# Reading a Binder Against an Iron-Sulfur Subunit, Edit by Edit

A histidine is the most distinctive residue of this site. Its ring can pack against a neighbour and also take part in hydrogen bonds, and it sits on a helix beside small, nonpolar alanines. Around it lie a loop with two positive charges, a nonpolar patch and a pair of prolines. What should a small binder place against each of these?

The target is the succinate dehydrogenase iron-sulfur subunit from Enterobacteriaceae, a protein that carries electrons through its iron-sulfur clusters. The binder is a minibinder of 89 residues, built from three helices. Structures and binding outcomes alike are computed here; none has been measured.

Target sequence: MGTTRWEKRNIAEAIPIWKEELCTQCNHCVAACPHSAIRAKVVSPEAMEHAPASLHSLDVKSRDMRGQKYVLQVAPEDCTGCNLCVEVCPAKDRQNPEIKAINMMSRP

Starting binder sequence: GMSKYELALAIMRRRLEEIMRFASRPPSEEMFELFMFSLRGYLEHEAYDLLEENGISVDELEDYVLENKEEFKAIFWRMMEATWRKYHQ

Backbone model:
């Protein structure tokens, strides 16, 4: 009985990984996530100077937020592995349409 | 062809349907701002053919929607509820 808590805490075997170069910033993945595990953030370039080098960002496409950075973050502890974010993502690689801007990838 | 108004509604509905058929709970009040924030990206990459078919550029439609944002926000809430009910009754 002592393992029930870990089984209920969404230890997903695969989680979504953002491939920012394909992303159109549509926010469909954010909107669809039933656990709010995926968040889009708008941050200043100055704030990005203090972020880890591994944090990927894009220039915001919205004209009224020009100059800001778009960051998509996943909280893996909240993810259940349900694939909804991938299902709703419209952004596909032209030559390999199975590859999207967000894809489920095994945890290391 | 469709007017700017009709195109804006059609695109808004398509986006809502793309999400709601998979969603497991009702959308939040923040969804309109998420859609507005991302409008240009969606128009450029996912709706370009529809705009081209109707002779309306991405810039034209984006400007139209932004200039009428409050009106579209009111319409969005009603459309969101209807689309959710379509897939989750």
């Amino acid at each position: 009985m002592g393992t029930t808590r870990w089984e209920k805490r969404n230890i997903a075997e695969a989680i979504p990984i953002w491939k920012e170069e394909l992303c159109t910033q549509c926010n469909h993945c954010v909107a669809a996530c039933p656990h709010s595990a995926i968040r889009a953030k708008v941050v200043s370039p100055e704030a990005m100077e203090h972020a880890p080098a591994s944090l990927h960002s894009l220039d915001v496409k919205s004209r009224d937020m020009r100059g800001q950075k778009y960051v998509l973050q996943v909280a893996p502890e909240d993810c259940t592995g349900c694939n909804l974010c991938v299902e709703v993502c419209p952004a596909k690689d032209r030559q390999n349409p199975e590859i999207k801007a967000i894809n489920m990838m095994s945890r290391p | 062809g469709m007017s700017k108004y009709e195109l804006a509604l059609a695109i808004m509905r398509r986006r809502l349907e793309e999400i709601m058929r998979f969603a497991s709970r009702p959308p939040s009040e923040e969804m309109f701002e998420l859609f507005m924030f991302s409008l240009r990206g969606y128009l450029e990459h996912e709706a370009y053919d529809l705009l081209e078919e109707n002779g309306i550029s991405v810039d034209e439609l984006e400007d139209y929607v932004l200039e009428n944002k409050e009106e579209f926000k009111a319409i969005f809430w009603r459309m969101m509820e209807a689309t959710w009910r379509k897939y989750h009754q």

The histidine is the target's H28, its alanine neighbours are A31 and A32, and the positive charges are K61 and R63. Each variant below is made from the running best, the best design so far, and compared with it.

## S24P

Q: Binder residue 24 lies in the loop between helix 1 and helix 2. What happens when S24, small and polar, becomes proline, the most rigid of the residues?

A: Computed binding goes up by a large margin, and this variant becomes the running best. The starting design has no pose the model can trust, so there are no old contacts to compare. P24 itself makes no lasting contact with the target. The gain may therefore come from a stiffer loop that holds the helices in place, though the contacts cannot confirm it.

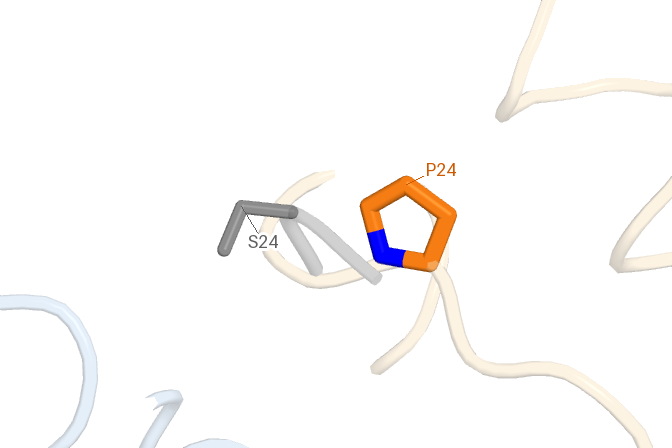
S24P with the old binder laid onto the new pose, the old side chain gray and the new one orange, and no target residue (blue) close enough to be drawn. These views use one predicted model apiece and draw its polar contacts as dashes; a bond that most other predictions lack is treated as absent in the text.

## I19V and E46H

Q: Two edits arrive together. In helix 1, I19 loses a little bulk as valine; in helix 2, E46 trades its negative charge for the ring of histidine. Does the pair help?

A: It is predicted to bind plainly more tightly, and the running best now carries both edits. I19 touches the target's H28, A31 and A32, while V19 keeps only H28. E46 rests on the target's P90; H46 reaches T24, P90 and A91 and adds a hydrogen bond to T24. The wider contact at 46 may matter, but the two edits are never separated, so neither earns the credit. Elsewhere, P24 now packs against the target's P34.

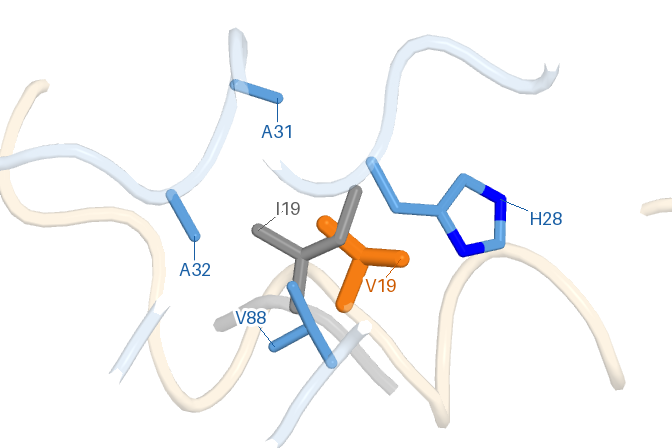
I19V beside the target's H28, A31, A32 and V88.

## M31I

Q: M31 sits in helix 2. Isoleucine is also nonpolar, but stiffer and branched. Does the swap matter?

A: Hardly: computed binding is about the same, and the running best stays as it is. M31 makes only slight contact with the target's A31, whereas I31 packs against V30 and A31. The binder's F35 also gains contact with H28. These extra contacts bring no clear benefit, and nothing in them explains why.

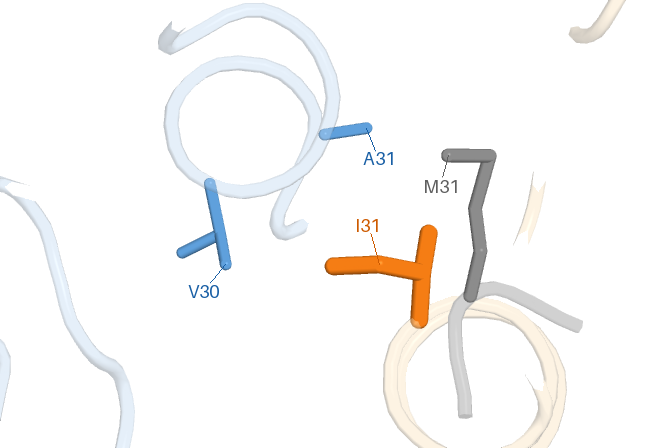
M31I beside the target's V30 and A31.

## D63Y

Q: In helix 3, D63 carries a negative charge. What if a large, uncharged tyrosine stands there instead?

A: The edit is predicted to destabilize the complex strongly, so the running best is kept. D63 forms a salt bridge with the target's R63, and Y63 finds no lasting contact at all. The binder's D59 picks up a salt bridge with R63, yet the design still falls far behind. The likely reason is charge: tyrosine cannot answer a positive arginine as aspartate does.

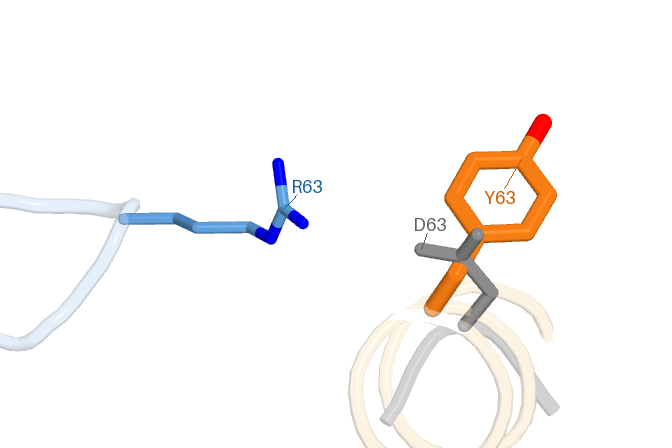
D63Y beside the target's R63.

## E62L

Q: One position earlier in helix 3 is E62, also negative. How does nonpolar leucine fare in its place?

A: By the score it is plainly inferior, and the running best does not change. E62 packs against the target's R63 and forms a salt bridge with it; L62 does neither in any lasting way. The binder's E44 also loses its salt bridge with the target's K61. Leucine has no charge to offer R63, which probably accounts for part of the loss.

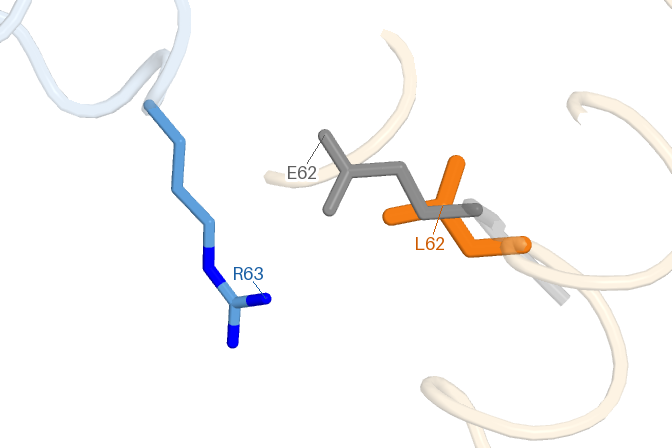
E62L beside the target's R63.

## F37L

Q: F37 is an aromatic residue in helix 2. Leucine is nonpolar too, but smaller and without a ring. Is that close enough?

A: Computed binding goes down by a wide margin, and the variant is set aside. F37 packs against five target residues: V42, V60, S62, M65 and Y70. L37 keeps only M65. The simplest inference is size, since leucine is too small to fill the space that phenylalanine fills. New contacts elsewhere, including a salt bridge between the binder's D59 and the target's R63, do not make up for it.

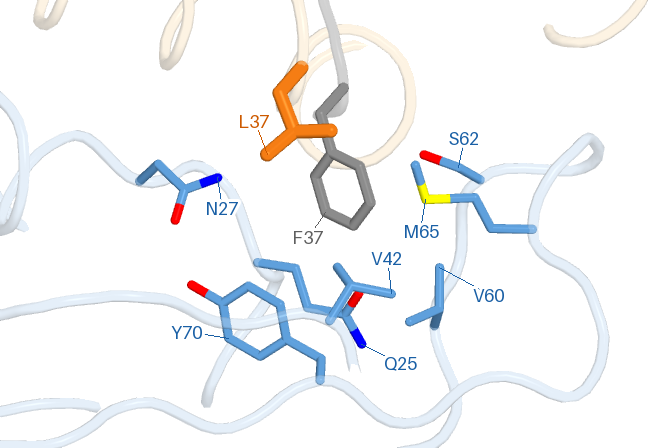
F37L beside the target's Q25, N27, V42, V60, S62, M65 and Y70.

## F37I and E62W

Q: Now F37 becomes isoleucine, branched and nonpolar, while E62 in helix 3 becomes tryptophan, large and aromatic. Can the pair hold on?

A: The pair is predicted to bind far more weakly, leaving the running best in place. The model finds no pose it trusts, so the new contacts cannot be read. What is at stake is clear: F37's packing in the patch around V42 and Y70, and E62's salt bridge with the target's R63. Both edits give up something that suits the target, but the blame cannot be divided between them.

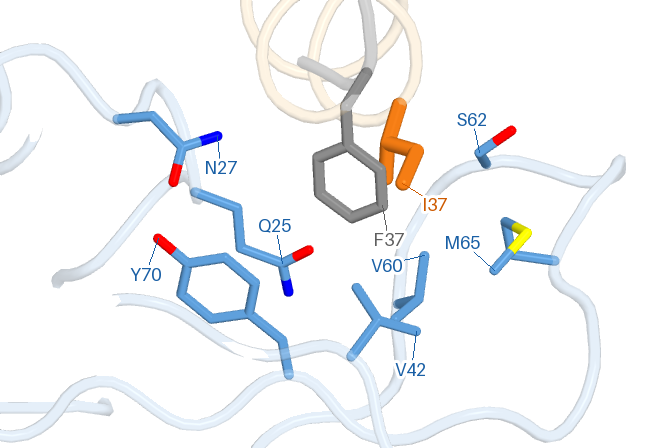
F37I beside the target's Q25, N27, V42, V60, S62, M65 and Y70.

## V19Q

Q: V19, in helix 1, is small and nonpolar. Glutamine is longer and polar. What does polarity do here?

A: It comes with a large predicted loss, and V19 stays in the running best. Both V19 and Q19 pack against the target's H28, so that contact alone explains nothing. Around it, the binder's R15 loses its hydrogen bond to H28 and F35 loses its packing on A31. A polar side chain is probably a poor match for a spot lined by alanines.

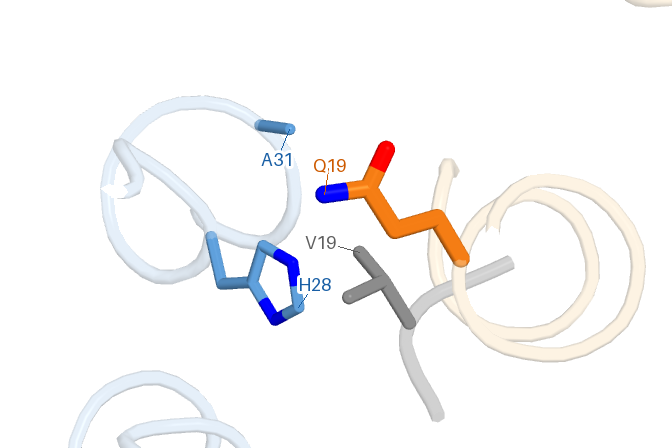
V19Q beside the target's H28 and A31.

## H46F

Q: H46 in helix 2 has a ring that is both aromatic and polar. Phenylalanine keeps the aromatic part only. Is the ring enough?

A: Not according to the prediction: binding is plainly weaker, and the running best keeps H46. Both side chains pack against the target's T24, P90 and A91, but F46 has no hydrogen bond to T24. Its ring is also larger than histidine's, and that extra bulk may fit less well.

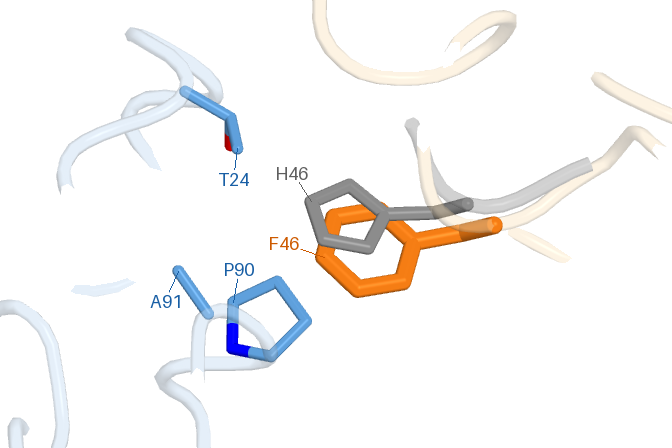
H46F beside the target's T24, P90 and A91.

## R15N and P24K

Q: In helix 1, R15 shortens to asparagine and loses its charge; in the loop, P24 becomes lysine, long, flexible and positive. What is the combined effect?

A: There is no real change in computed binding, and the running best stands. R15 hydrogen-bonds to the target's H28 and to the backbone of C26; N15 keeps only the bond to H28. P24 packs against A32 and P34, while K24 packs against P34 and L84. Much of the contact is replaced rather than lost, which may be why the pair comes out even. One edit could still be masking the other.

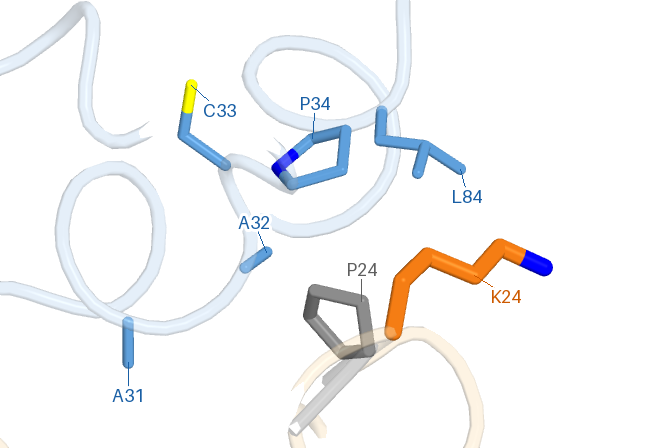
P24K beside the target's A31, A32, C33, P34 and L84.

## R40Q and H46Y

Q: Both edits fall in helix 2. R40 gives up its positive charge as glutamine, and H46 becomes tyrosine, a larger ring with a hydroxyl group. Better together?

A: By the score the pair is plainly inferior, so neither edit is carried forward. R40 packs against the target's R63 despite their like charges, and Q40 makes only light contact with K61, S62 and R63. Y46 keeps the hydrogen bond to T24 and the packing on T24 and P90, and adds a hydrogen bond to the backbone of A91. The binder's E44 loses its salt bridge with K61. Removing a like charge does not bring a net gain, and this pair alone cannot say which edit costs more.

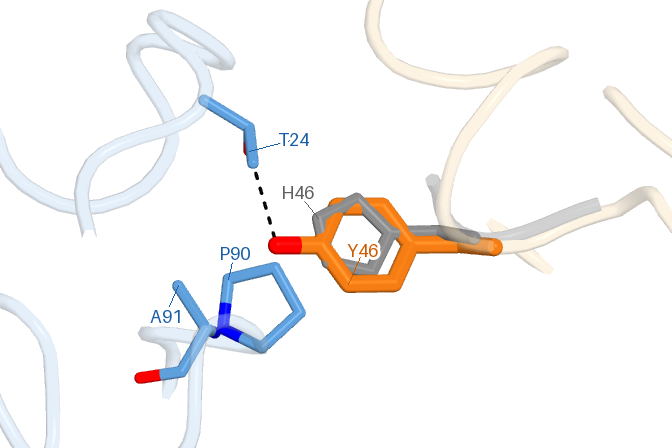
H46Y, from the variant that also carries R40Q, beside the target's T24, P90 and A91.

## H46Y

Q: What does tyrosine at 46 do on its own, with R40 left alone?

A: Alone, it is still predicted to weaken binding plainly, and H46 remains. Y46 keeps its hydrogen bond to the target's T24 and gains others to the backbone of P90 and A91, so local contacts do not explain the loss. Size might: tyrosine, like phenylalanine, is bulkier than histidine. Farther off, R15 loses its hydrogen bond to H28 and F37 its packing on S62.

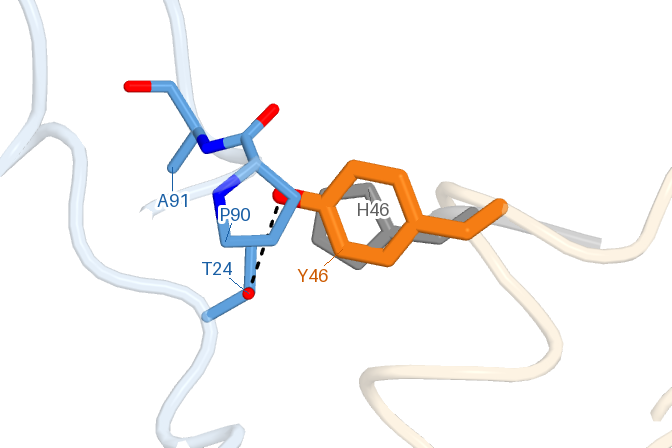
H46Y on its own beside the target's T24, P90 and A91.

## E62K

Q: E62 in helix 3 now has its charge reversed, from negative to positive. What follows?

A: The complex is predicted to be strongly destabilized, and the running best keeps E62. The model no longer settles on a reliable pose, so K62 has no contacts to describe. E62 pairs with the target's positive R63; a lysine there would most likely repel it.

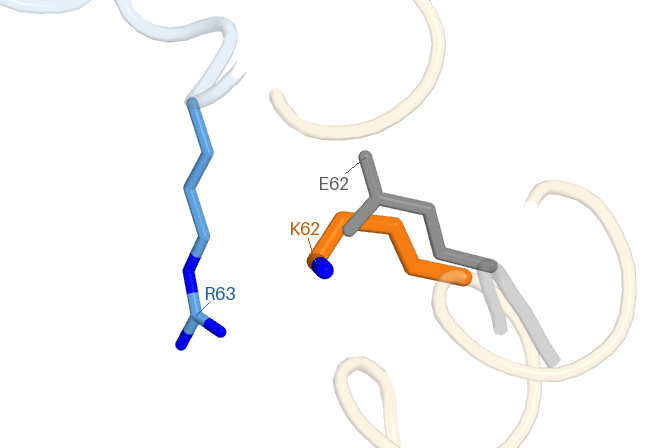
E62K beside the target's R63.

## G41L

Q: G41, in helix 2, has no side chain beyond a hydrogen. Does leucine put the empty space to use?

A: Computed binding goes down plainly, and glycine stays. G41 only grazes the target's T24 and K61, while L41 packs against T24, Q25 and K61. Yet two neighbours lose their hold on K61: E44 its salt bridge and H45 its hydrogen bond. The added bulk may be what pushes them away, so more contact at one residue is not a gain for the whole.

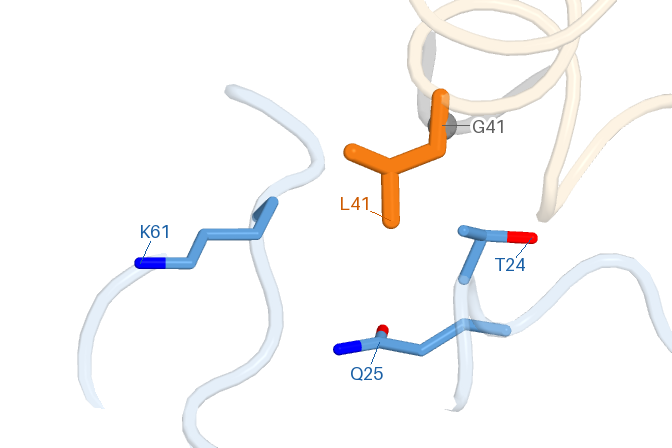
G41L beside the target's T24, Q25 and K61.

## L34S

Q: L34 is a nonpolar residue in helix 2. Serine is smaller and polar. How does the exchange turn out?

A: Serine is predicted to bind plainly more weakly, and the running best retains L34. L34 packs against the target's N27 and V30, and its backbone hydrogen-bonds to N27. S34 keeps that backbone bond and adds a hydrogen bond to N27, but the packing is gone. Serine is probably too small and too polar to replace leucine against V30.

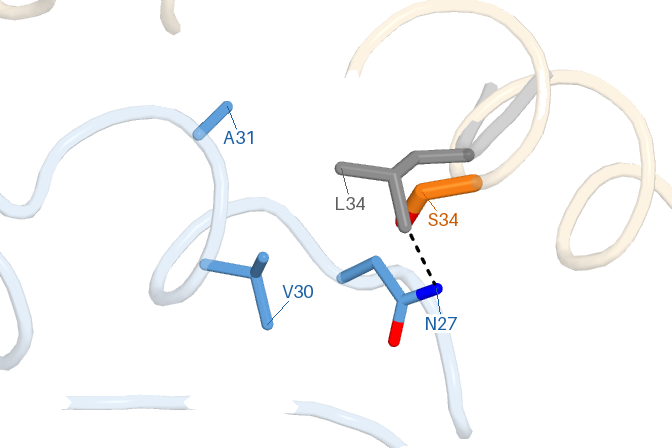
L34S beside the target's N27, V30 and A31.

## F37R

Q: Arginine is long and positively charged. Can it take over from F37?

A: Computed binding falls heavily, and the running best is unchanged. The binder takes up a different pose, in which R37 has no lasting contact with the target. F37 sits against V42, V60, S62, M65 and Y70, and a charged side chain is likely to be unwelcome in so largely nonpolar a patch.

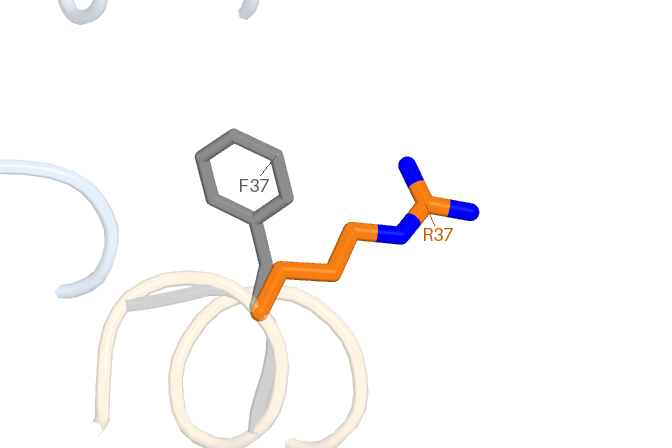
F37R with the old binder laid onto the new pose, and no target residue close enough to be drawn.

## R40K and D63A

Q: R40 keeps its positive charge as lysine, while D63 in helix 3 loses its negative charge as alanine. Which way does the pair go?

A: Sharply down: it is far inferior by the score, and both original residues stay. No trustworthy pose comes out, so the new contacts are unknown. D63's salt bridge with the target's R63 is something alanine cannot make, which is a plausible part of the loss. The share due to R40K remains open.

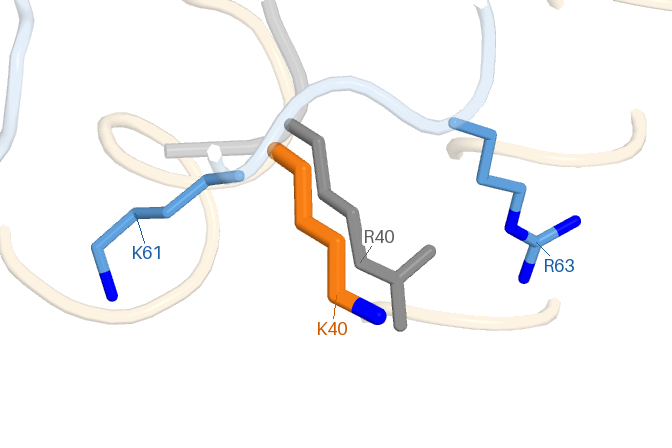
R40K beside the target's K61 and R63.

## Y42F and L66P

Q: Y42 in helix 2 loses only its hydroxyl group as phenylalanine. L66, in helix 3, becomes proline. Is either edit a burden?

A: Together they are predicted to bind far more weakly, and the running best holds. Y42 and F42 both pack against the target's H28, and residue 66 has no lasting contact before or after. The contacts therefore say little. Proline often disrupts a helix, which makes L66P a reasonable suspect, but the pair does not prove it.

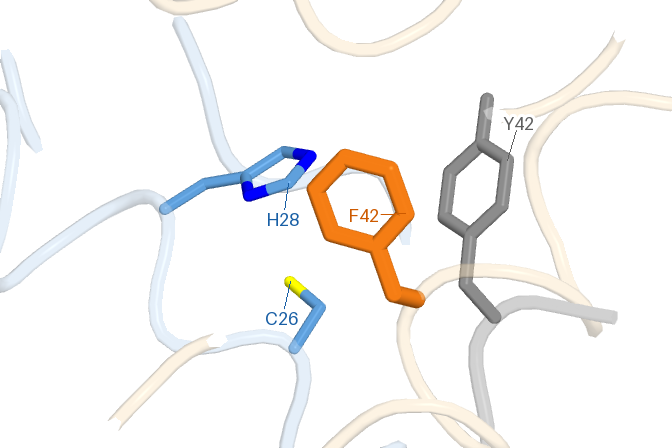
Y42F beside the target's C26 and H28.

## S38G

Q: S38, in helix 2, is small and polar. Glycine removes even that small side chain. What does the space do?

A: The edit is predicted to stabilize the complex by a large margin, and this variant becomes the running best. S38 packs against the target's C26 and hydrogen-bonds to its backbone, whereas G38 only skims Q25, C26 and N27. Judged by that position alone, the result is a surprise. Nearby, R15 and F35 gain packing on H28, and L34 on A31. Less bulk may let the helix settle closer, but the contacts do not settle the question.

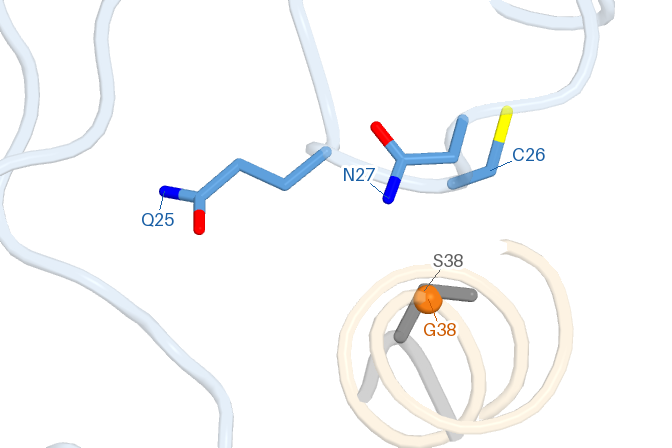
S38G beside the target's Q25, C26 and N27.

## The overall best

The S38G variant is the overall best. It carries I19V, S24P, S38G and E46H, and its computed binding is far better than that of the starting design, with an interface the model predicts confidently.

Final binder sequence: GMSKYELALAIMRRRLEEVMRFAPRPPSEEMFELFMFGLRGYLEHHAYDLLEENGISVDELEDYVLENKEEFKAIFWRMMEATWRKYHQ

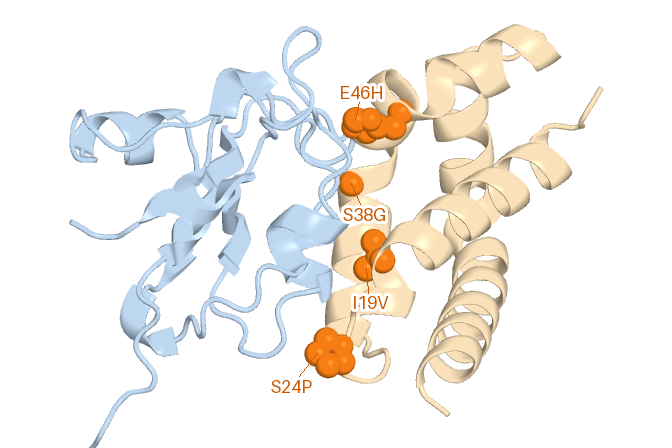
The whole final complex, target pale blue and binder pale orange, with the side chains that differ from the start as orange spheres.

## What this target wants from a binder

Around the target's H28, A31 and V30, the predictions favor nonpolar side chains on the binder: V19, L34 and F35. Polar replacements at 19 and 34 both lose. R15 adds hydrogen bonds to H28 and to the backbone of C26, though asparagine there, tested only alongside P24K, costs nothing visible.

At the patch formed by V42, V60, S62, M65 and Y70, they favor phenylalanine at 37. Leucine and arginine each lose heavily, and isoleucine does too in a pair.

Facing R63, they favor negative charge at 62 and 63, with D59 in support. Avoid a neutral or positive residue at 62, and tyrosine at 63; alanine at 63 is doubtful, having been tried only with R40K. E44 and H45 hold K61.

Near T24, P90 and A91, histidine at 46 is favored over the bulkier phenylalanine and tyrosine. Its advantage over glutamate is less certain, because that edit came with I19V.

Where helix 2 runs close to the target, glycine is favored at 38 and 41. In the loop, proline at 24 is favored over serine, while lysine looks tolerable in the one pair that tests it. Above all, a new contact is not a gain in itself: weigh it against what its neighbours lose.